Designing a minibinder for an acetolactate synthase small subunit

The surface this binder covers combines helices rich in arginine and lysine, a neighbouring loop, and a partly hydrophobic stretch near the C-terminus. It belongs to the acetolactate synthase small subunit from unclassified Bacteroidota. All structures and binding outcomes here are computed, not measured.

Target sequence: MKRKYTLLIYTENHIGLLNRVSIIFTRRKVNIESLTTSPSRHDGIHTFVIVVNTTRDMVEKIQKTIEKQIEVLKAFLYDEDMILSQEVALYKVSTAAIARNNKIEELVRNSNGRILDIEPEYIVIEKTGNQQETQEFLEKLAPYDVHEFIRSGRVVITKPMKRLHDHLKDMEKRDAHKKVFID

Starting binder, 90 residues with three helices: GIDSEVSLLKKKYEIEIGKLKKYKNDPEKYQEKYDIINKAYEKHQMKILENYIDELELSDEVVLEIEDILSGDHSDEEFQEGVQIIKDKL

Each step makes one or more replacements in the best design so far. Replacements are always in the binder, and target residues are marked as such.

Problem 1. Does L64H tend to improve or spoil binding?

Solution. It is predicted to spoil it badly. Leu64, on helix 3, lies against target Arg27 and Arg28, and with histidine there the binder cannot be placed reliably. A polar ring probably suits the hydrocarbon stems of those arginines less well than an aliphatic side chain does. Leucine stays.

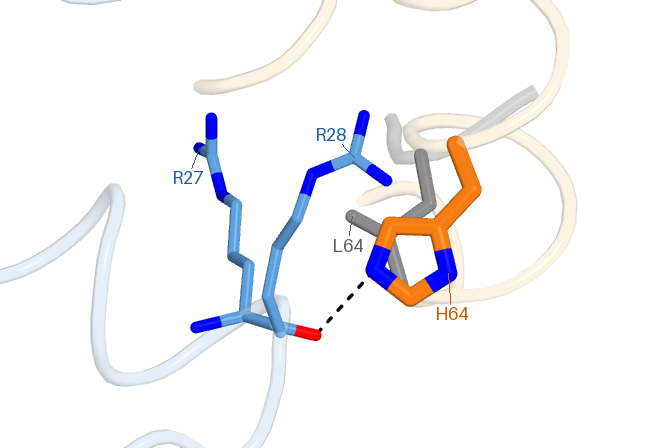
L64H beside target Arg27 and Arg28, with the old side chain gray, the new one orange and target residues blue. Dashes in these pictures mark polar contacts in a single prediction; a bond that most other predictions lack is treated as absent in the text.

Problem 2. If we swap in K43R, does the binder hold on any differently?

Solution. Yes, its predicted hold loosens. Lys43, on helix 2, hydrogen-bonds to the backbone of target Glu67 and Val72 and to target His177, while resting against target Lys68, Ile70 and His177. Arginine keeps the backbone bonds but loses target Ile70 and His177 and approaches the like charge of target Arg174. Its broader tip seems a poorer fit, and lysine is retained.

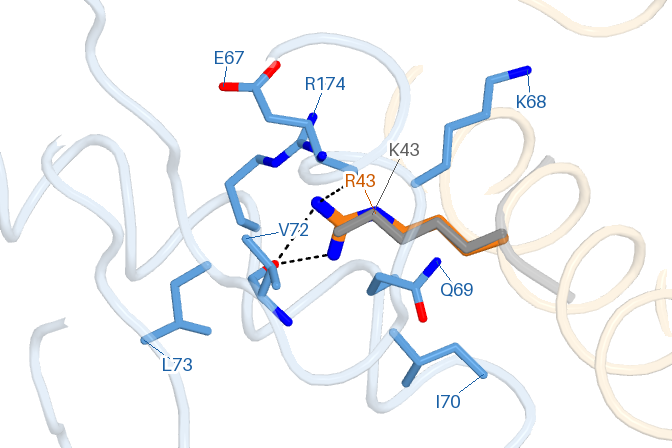
K43R with target Glu67, Lys68, Ile70, Val72 and Arg174.

Problem 3. What do V6A and S71I together do to binding?

Solution. They strengthen predicted binding. Position 6, on helix 1, has no lasting target contact before or after. Neither has Ser71, in the loop after helix 3, but isoleucine there reaches target Lys61 and Lys64. Packing against their hydrocarbon stems is the likely benefit, although neither replacement is tested alone. Both are carried forward.

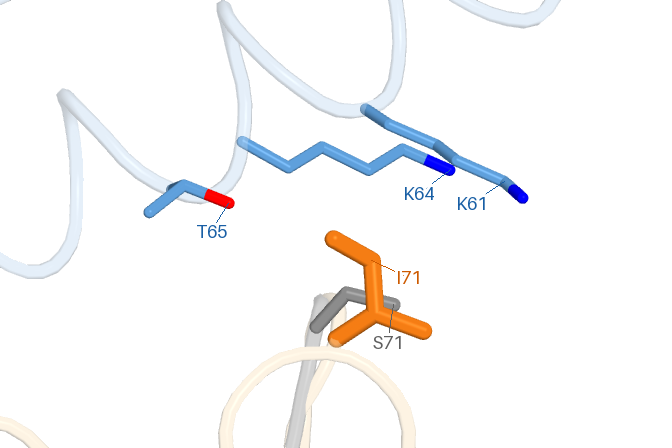
S71I with target Lys61, Lys64 and Thr65.

Problem 4. Does L64V bring stronger binding than that of the best design so far?

Solution. Yes, stronger binding is predicted. Valine still lies against target Arg27 and Arg28. Elsewhere, binder Asp54 gains a salt bridge to target Arg20, while binder Glu67 loses one to target Arg27. Taken with the histidine result, this suggests that a compact aliphatic side chain lets helix 3 settle better. Val64 is kept.

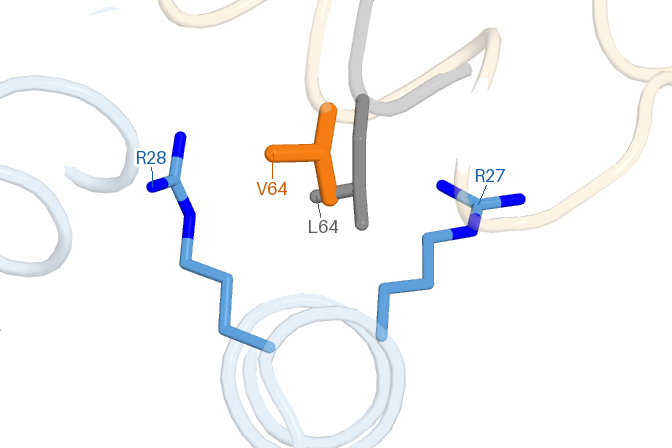
L64V with target Arg27 and Arg28.

Problem 5. Should we expect M46Q, E50D and E67R to leave binding intact, or change it?

Solution. Expect a large change for the worse, with no dependable binding arrangement. Beforehand, Met46 on helix 2 leans on target Lys68, Glu50 pairs with target Arg20, and binder Glu67 on helix 3 pairs with target Arg28. Reversing a charge that faces arginine is a plausible cause, but the shorter acid at 50 and the more polar residue at 46 may contribute. All three are dropped.

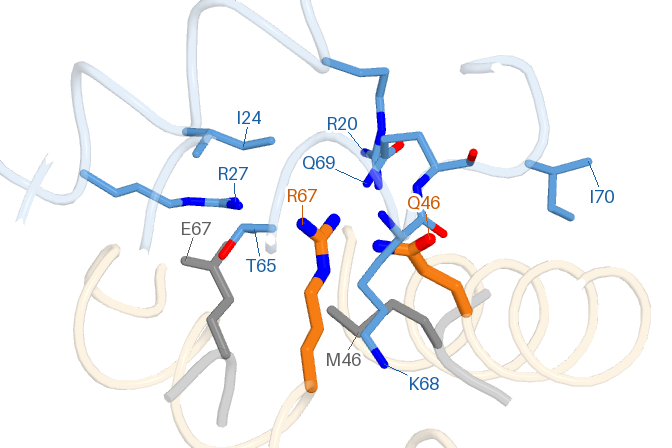
E67R and M46Q, laid onto the earlier design's pose, with target Arg20, Arg27, Thr65 and Lys68.

Problem 6. Does K11R tend to improve or spoil binding?

Solution. It seems to do neither in the prediction. This helix 1 position keeps its positive charge, and neither side chain engages the target consistently. Lys11 stays.

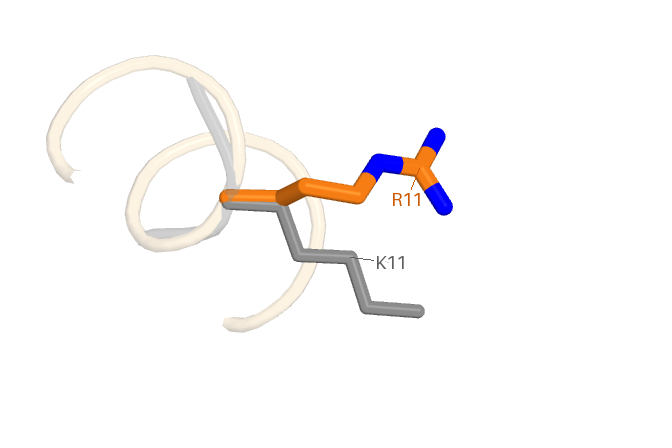
K11R, with the old binder laid onto the new pose and no target residue near enough to draw.

Problem 7. With S4G, K12R and M46W swapped in, does the binder hold on any differently?

Solution. Yes, it is predicted to hold on better. On helix 1, position 4 remains out of contact. Lys12 has no steady partner in the best design so far, whereas Arg12 lies against target Phe181 and hydrogen-bonds to its backbone. Trp46, like methionine, rests on target Lys68, perhaps offering it a broader face. Binder Glu50 adds packing with target Arg20, and binder Glu42 loses its salt bridge to target Lys68. The credit cannot be divided, and all three replacements go forward.

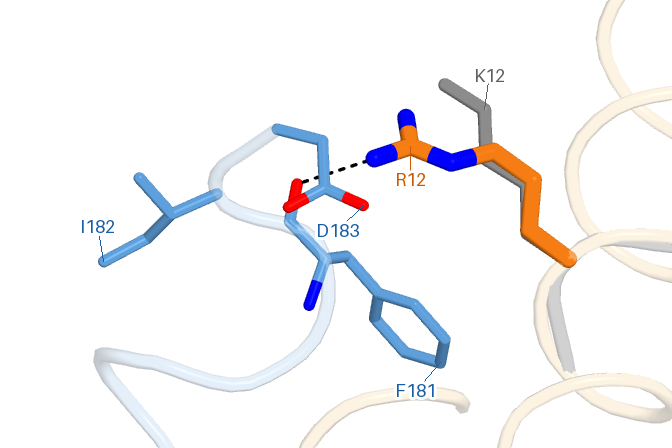
K12R, with the old binder laid onto the new pose, beside target Phe181, Ile182 and Asp183.

Problem 8. Do D68N and L70I bring stronger binding than that of the best design so far?

Solution. No, modelled binding weakens. On helix 3, the salt bridge from Asp68 to target Arg28 becomes a hydrogen bond from neutral asparagine. Position 70 bonds to target Lys68 through its own backbone either way. The lost charge is the likelier cause, though isoleucine's branching could also matter. Neither is kept.

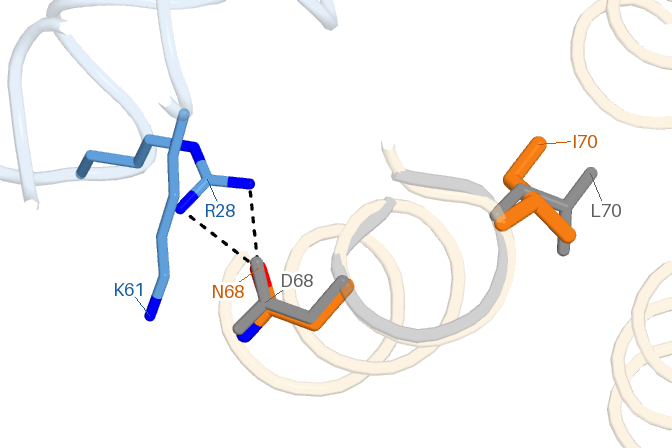
D68N and L70I with target Arg28 and Lys61.

Problem 9. Should we expect K43A and H44R to leave binding intact, or change it?

Solution. Expect it to become much worse. By now Lys43 bonds to the backbone of target Glu67, Gln69 and Val72, as well as to target His177. Alanine makes none of these bonds and only grazes the surface. Next door, His44 touches target Ile70 and Phe181; arginine gives up the phenylalanine and bonds to the backbone of target Lys178. Both losses may count, and the pair is discarded.

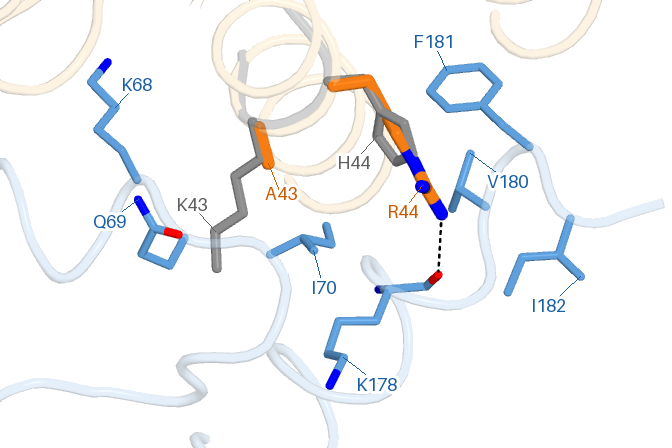
K43A and H44R with target Lys68, Ile70, Lys178 and Phe181.

Problem 10. Do E42S and V63A tend to improve or spoil binding?

Solution. Neither, as computed. Glu42, on helix 2, only brushes target Lys68, and serine hydrogen-bonds to it. On helix 3, alanine preserves the contact of Val63 with target Arg27, whose salt bridging passes from binder Asp60 to binder Asp54 and Glu67. These exchanges appear to balance, and the design stays as it is.

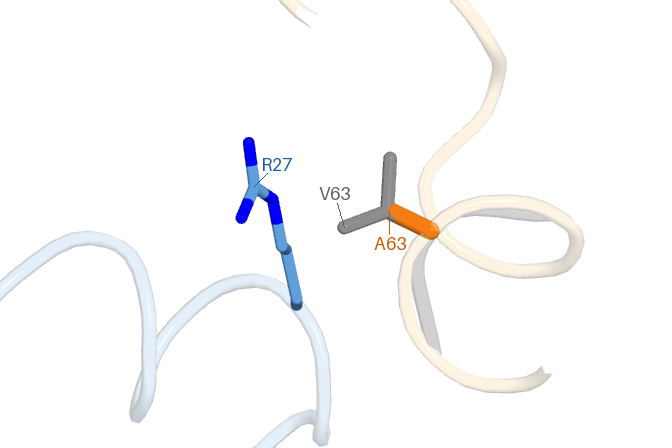
V63A with target Arg27.

Problem 11. If we swap in E42S alone, does the binder hold on any differently?

Solution. Not really; the predicted hold is about the same. Ser42 again bonds to target Lys68, while binder Lys43 loses its bond to target His177. A new hydrogen bond need not be a net gain, and Glu42 stays.

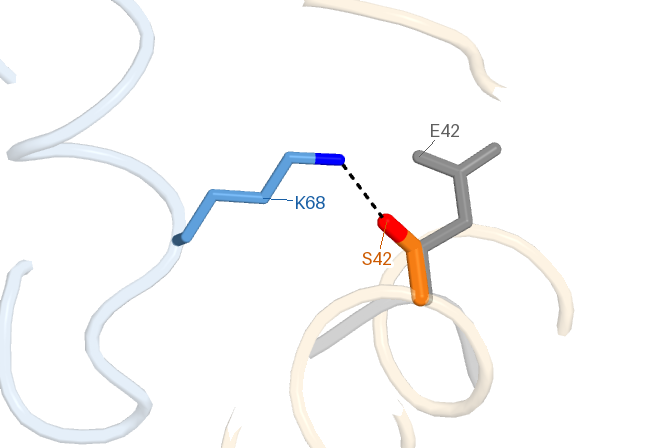
E42S with target Lys68.

Problem 12. What do K43N, K47Y and D54A do to binding?

Solution. They weaken predicted binding greatly. All lie on helix 2. Asn43 retains only packing with target Lys68, apparently too short to make lysine's hydrogen bonds. Tyr47 touches target Ile70 as Lys47 does, and Ala54 forfeits the salt bridge to target Arg20. The losses at 43 and 54 are both plausible causes, and the set is dropped.

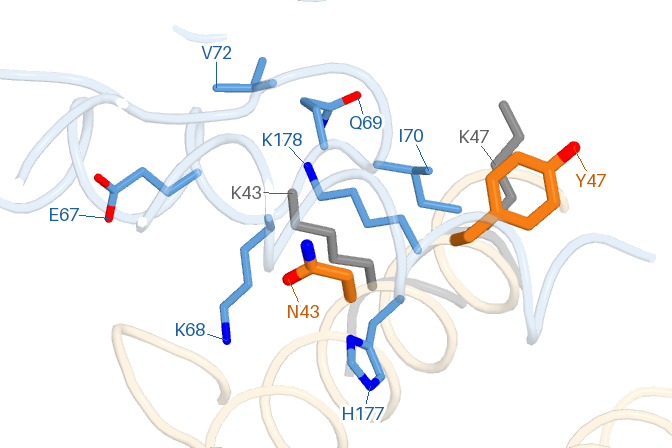
K43N and K47Y with target Lys68, Ile70, Val72 and His177.

Problem 13. Does V63A alone bring stronger binding than that of the best design so far?

Solution. No; computed binding roughly matches it. Alanine still meets target Arg27, which again trades binder Asp60 for binder Asp54 and Glu67. Valine's extra bulk seems dispensable here, but removing it gains nothing, so Val63 remains.

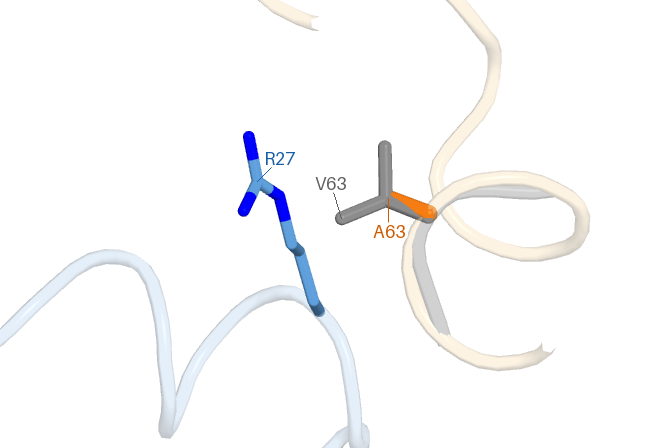
V63A beside target Arg27.

Problem 14. Should we expect K43E and E67D to leave binding intact, or change it?

Solution. Expect a steep decline. Glu43 keeps only a hydrogen bond to target His177. Lysine can donate hydrogen bonds to backbone carbonyls and a carboxylate cannot, which probably explains much of the loss. Binder Asp67 still pairs with target Arg28 and adds a bond to target Thr65, though its own effect is not isolated. Neither is kept.

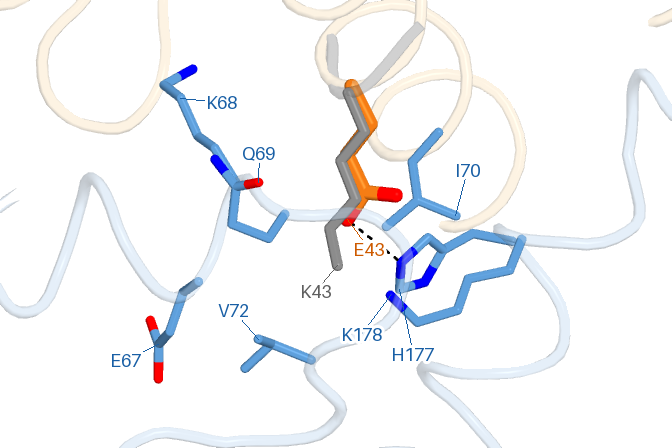
K43E with target Glu67, Gln69, Val72 and His177.

Problem 15. Do K43M and E50R tend to improve or spoil binding?

Solution. They tend to spoil it in the prediction. Met43 nestles against target Ile70, Arg174 and His177 but makes none of lysine's hydrogen bonds. Arg50 keeps a bond to target Gln69 and finds a salt bridge to target Glu71, yet sets a positive charge beside target Arg20, glutamate's former partner. Either change could be responsible, and both are dropped.

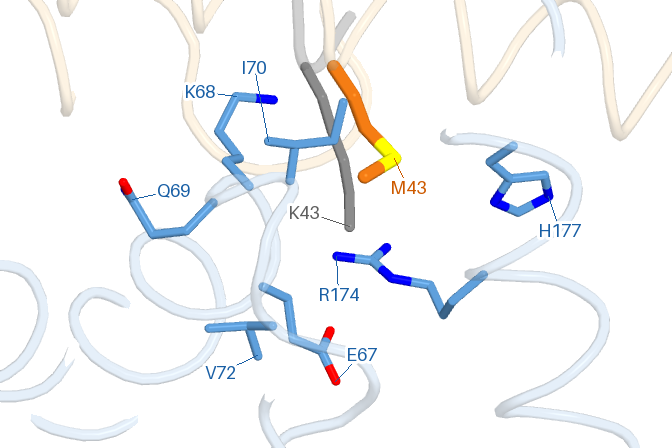
K43M with target Ile70, Arg174 and His177.

Problem 16. With R12W, I37L and K43R swapped in, does the binder hold on any differently?

Solution. Yes, its modelled hold weakens. Trp12 covers target Val180 and Phe181, with the backbone bond moving to the valine, while binder Tyr13 and Glu16 lose touch with the phenylalanine. On helix 2, Leu37 exchanges glancing contacts for a bond from its backbone to target His177. Arg43 again loses that histidine and nears target Arg174. Since K43R alone is unfavorable in step 2, it is the leading suspect. None goes forward.

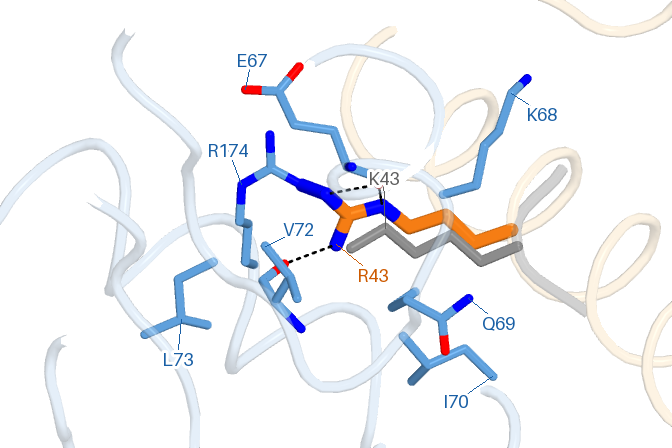
K43R with target Glu67, Lys68, Val72 and Arg174.

Problem 17. What do L9N and A40M do to binding?

Solution. Nothing notable; predicted binding holds steady. On helix 1, Asn9 loses leucine's contact with target Phe181. On helix 2, Ala40 fits against target His177, Val180 and Phe181, whereas methionine only skims target Ile70. The binder shifts, and its Arg12, Tyr13 and Glu16 also leave target Phe181. The contacts do not explain why this costs so little. The pair is not adopted.

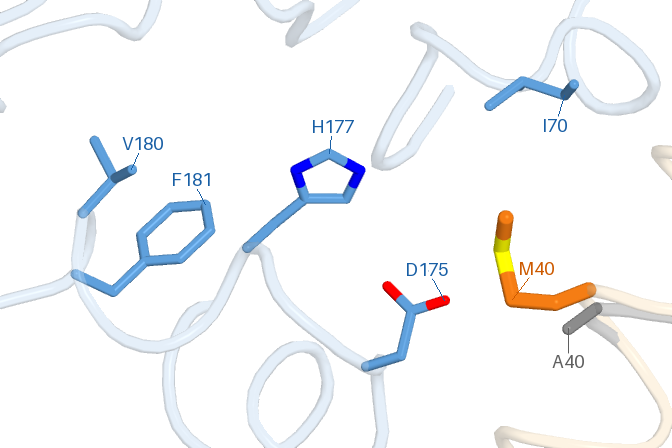
A40M with target Ile70, His177, Val180 and Phe181.

The best design overall comes from step 7 and carries S4G, V6A, K12R, M46W, L64V and S71I. It is predicted to bind far better than the start, with a confidently modelled interface.

Final sequence: GIDGEASLLKKRYEIEIGKLKKYKNDPEKYQEKYDIINKAYEKHQWKILENYIDELELSDEVVVEIEDILIGDHSDEEFQEGVQIIKDKL

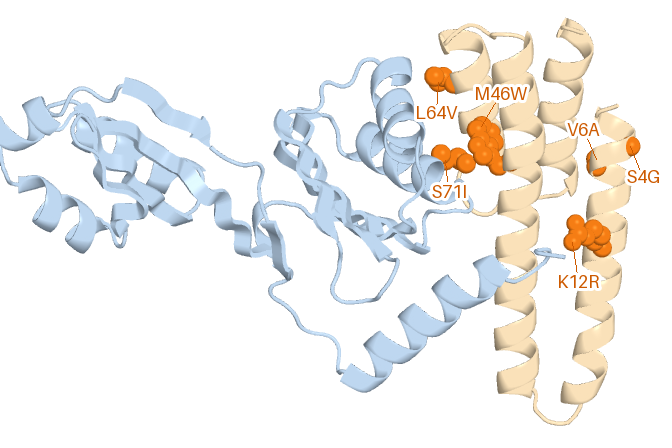
The final complex, with the target pale blue, the binder pale orange and side chains that differ from the start as orange spheres.

The predictions favor lysine at binder position 43, where its slender chain and charged tip link the target backbone at Glu67, Gln69 and Val72 with target His177. Every variant that replaces it fares worse, although only arginine is tried alone. They also favor acids at 50 and 54, facing target Arg20, and at 67 and 68, facing target Arg28. Neutralizing or reversing these charges is best avoided, on the evidence of combined replacements.

For packing, the predictions favor a compact aliphatic residue at 64, with valine ahead of leucine and histidine far behind. Ile71 against target Lys61 and Lys64, Trp46 against target Lys68, and Arg12 against target Phe181 all belong to favorable combinations. Positions 11, 42 and 63 tolerate the replacements tried, and much of the packing around target Phe181 can be lost without a clear predicted cost.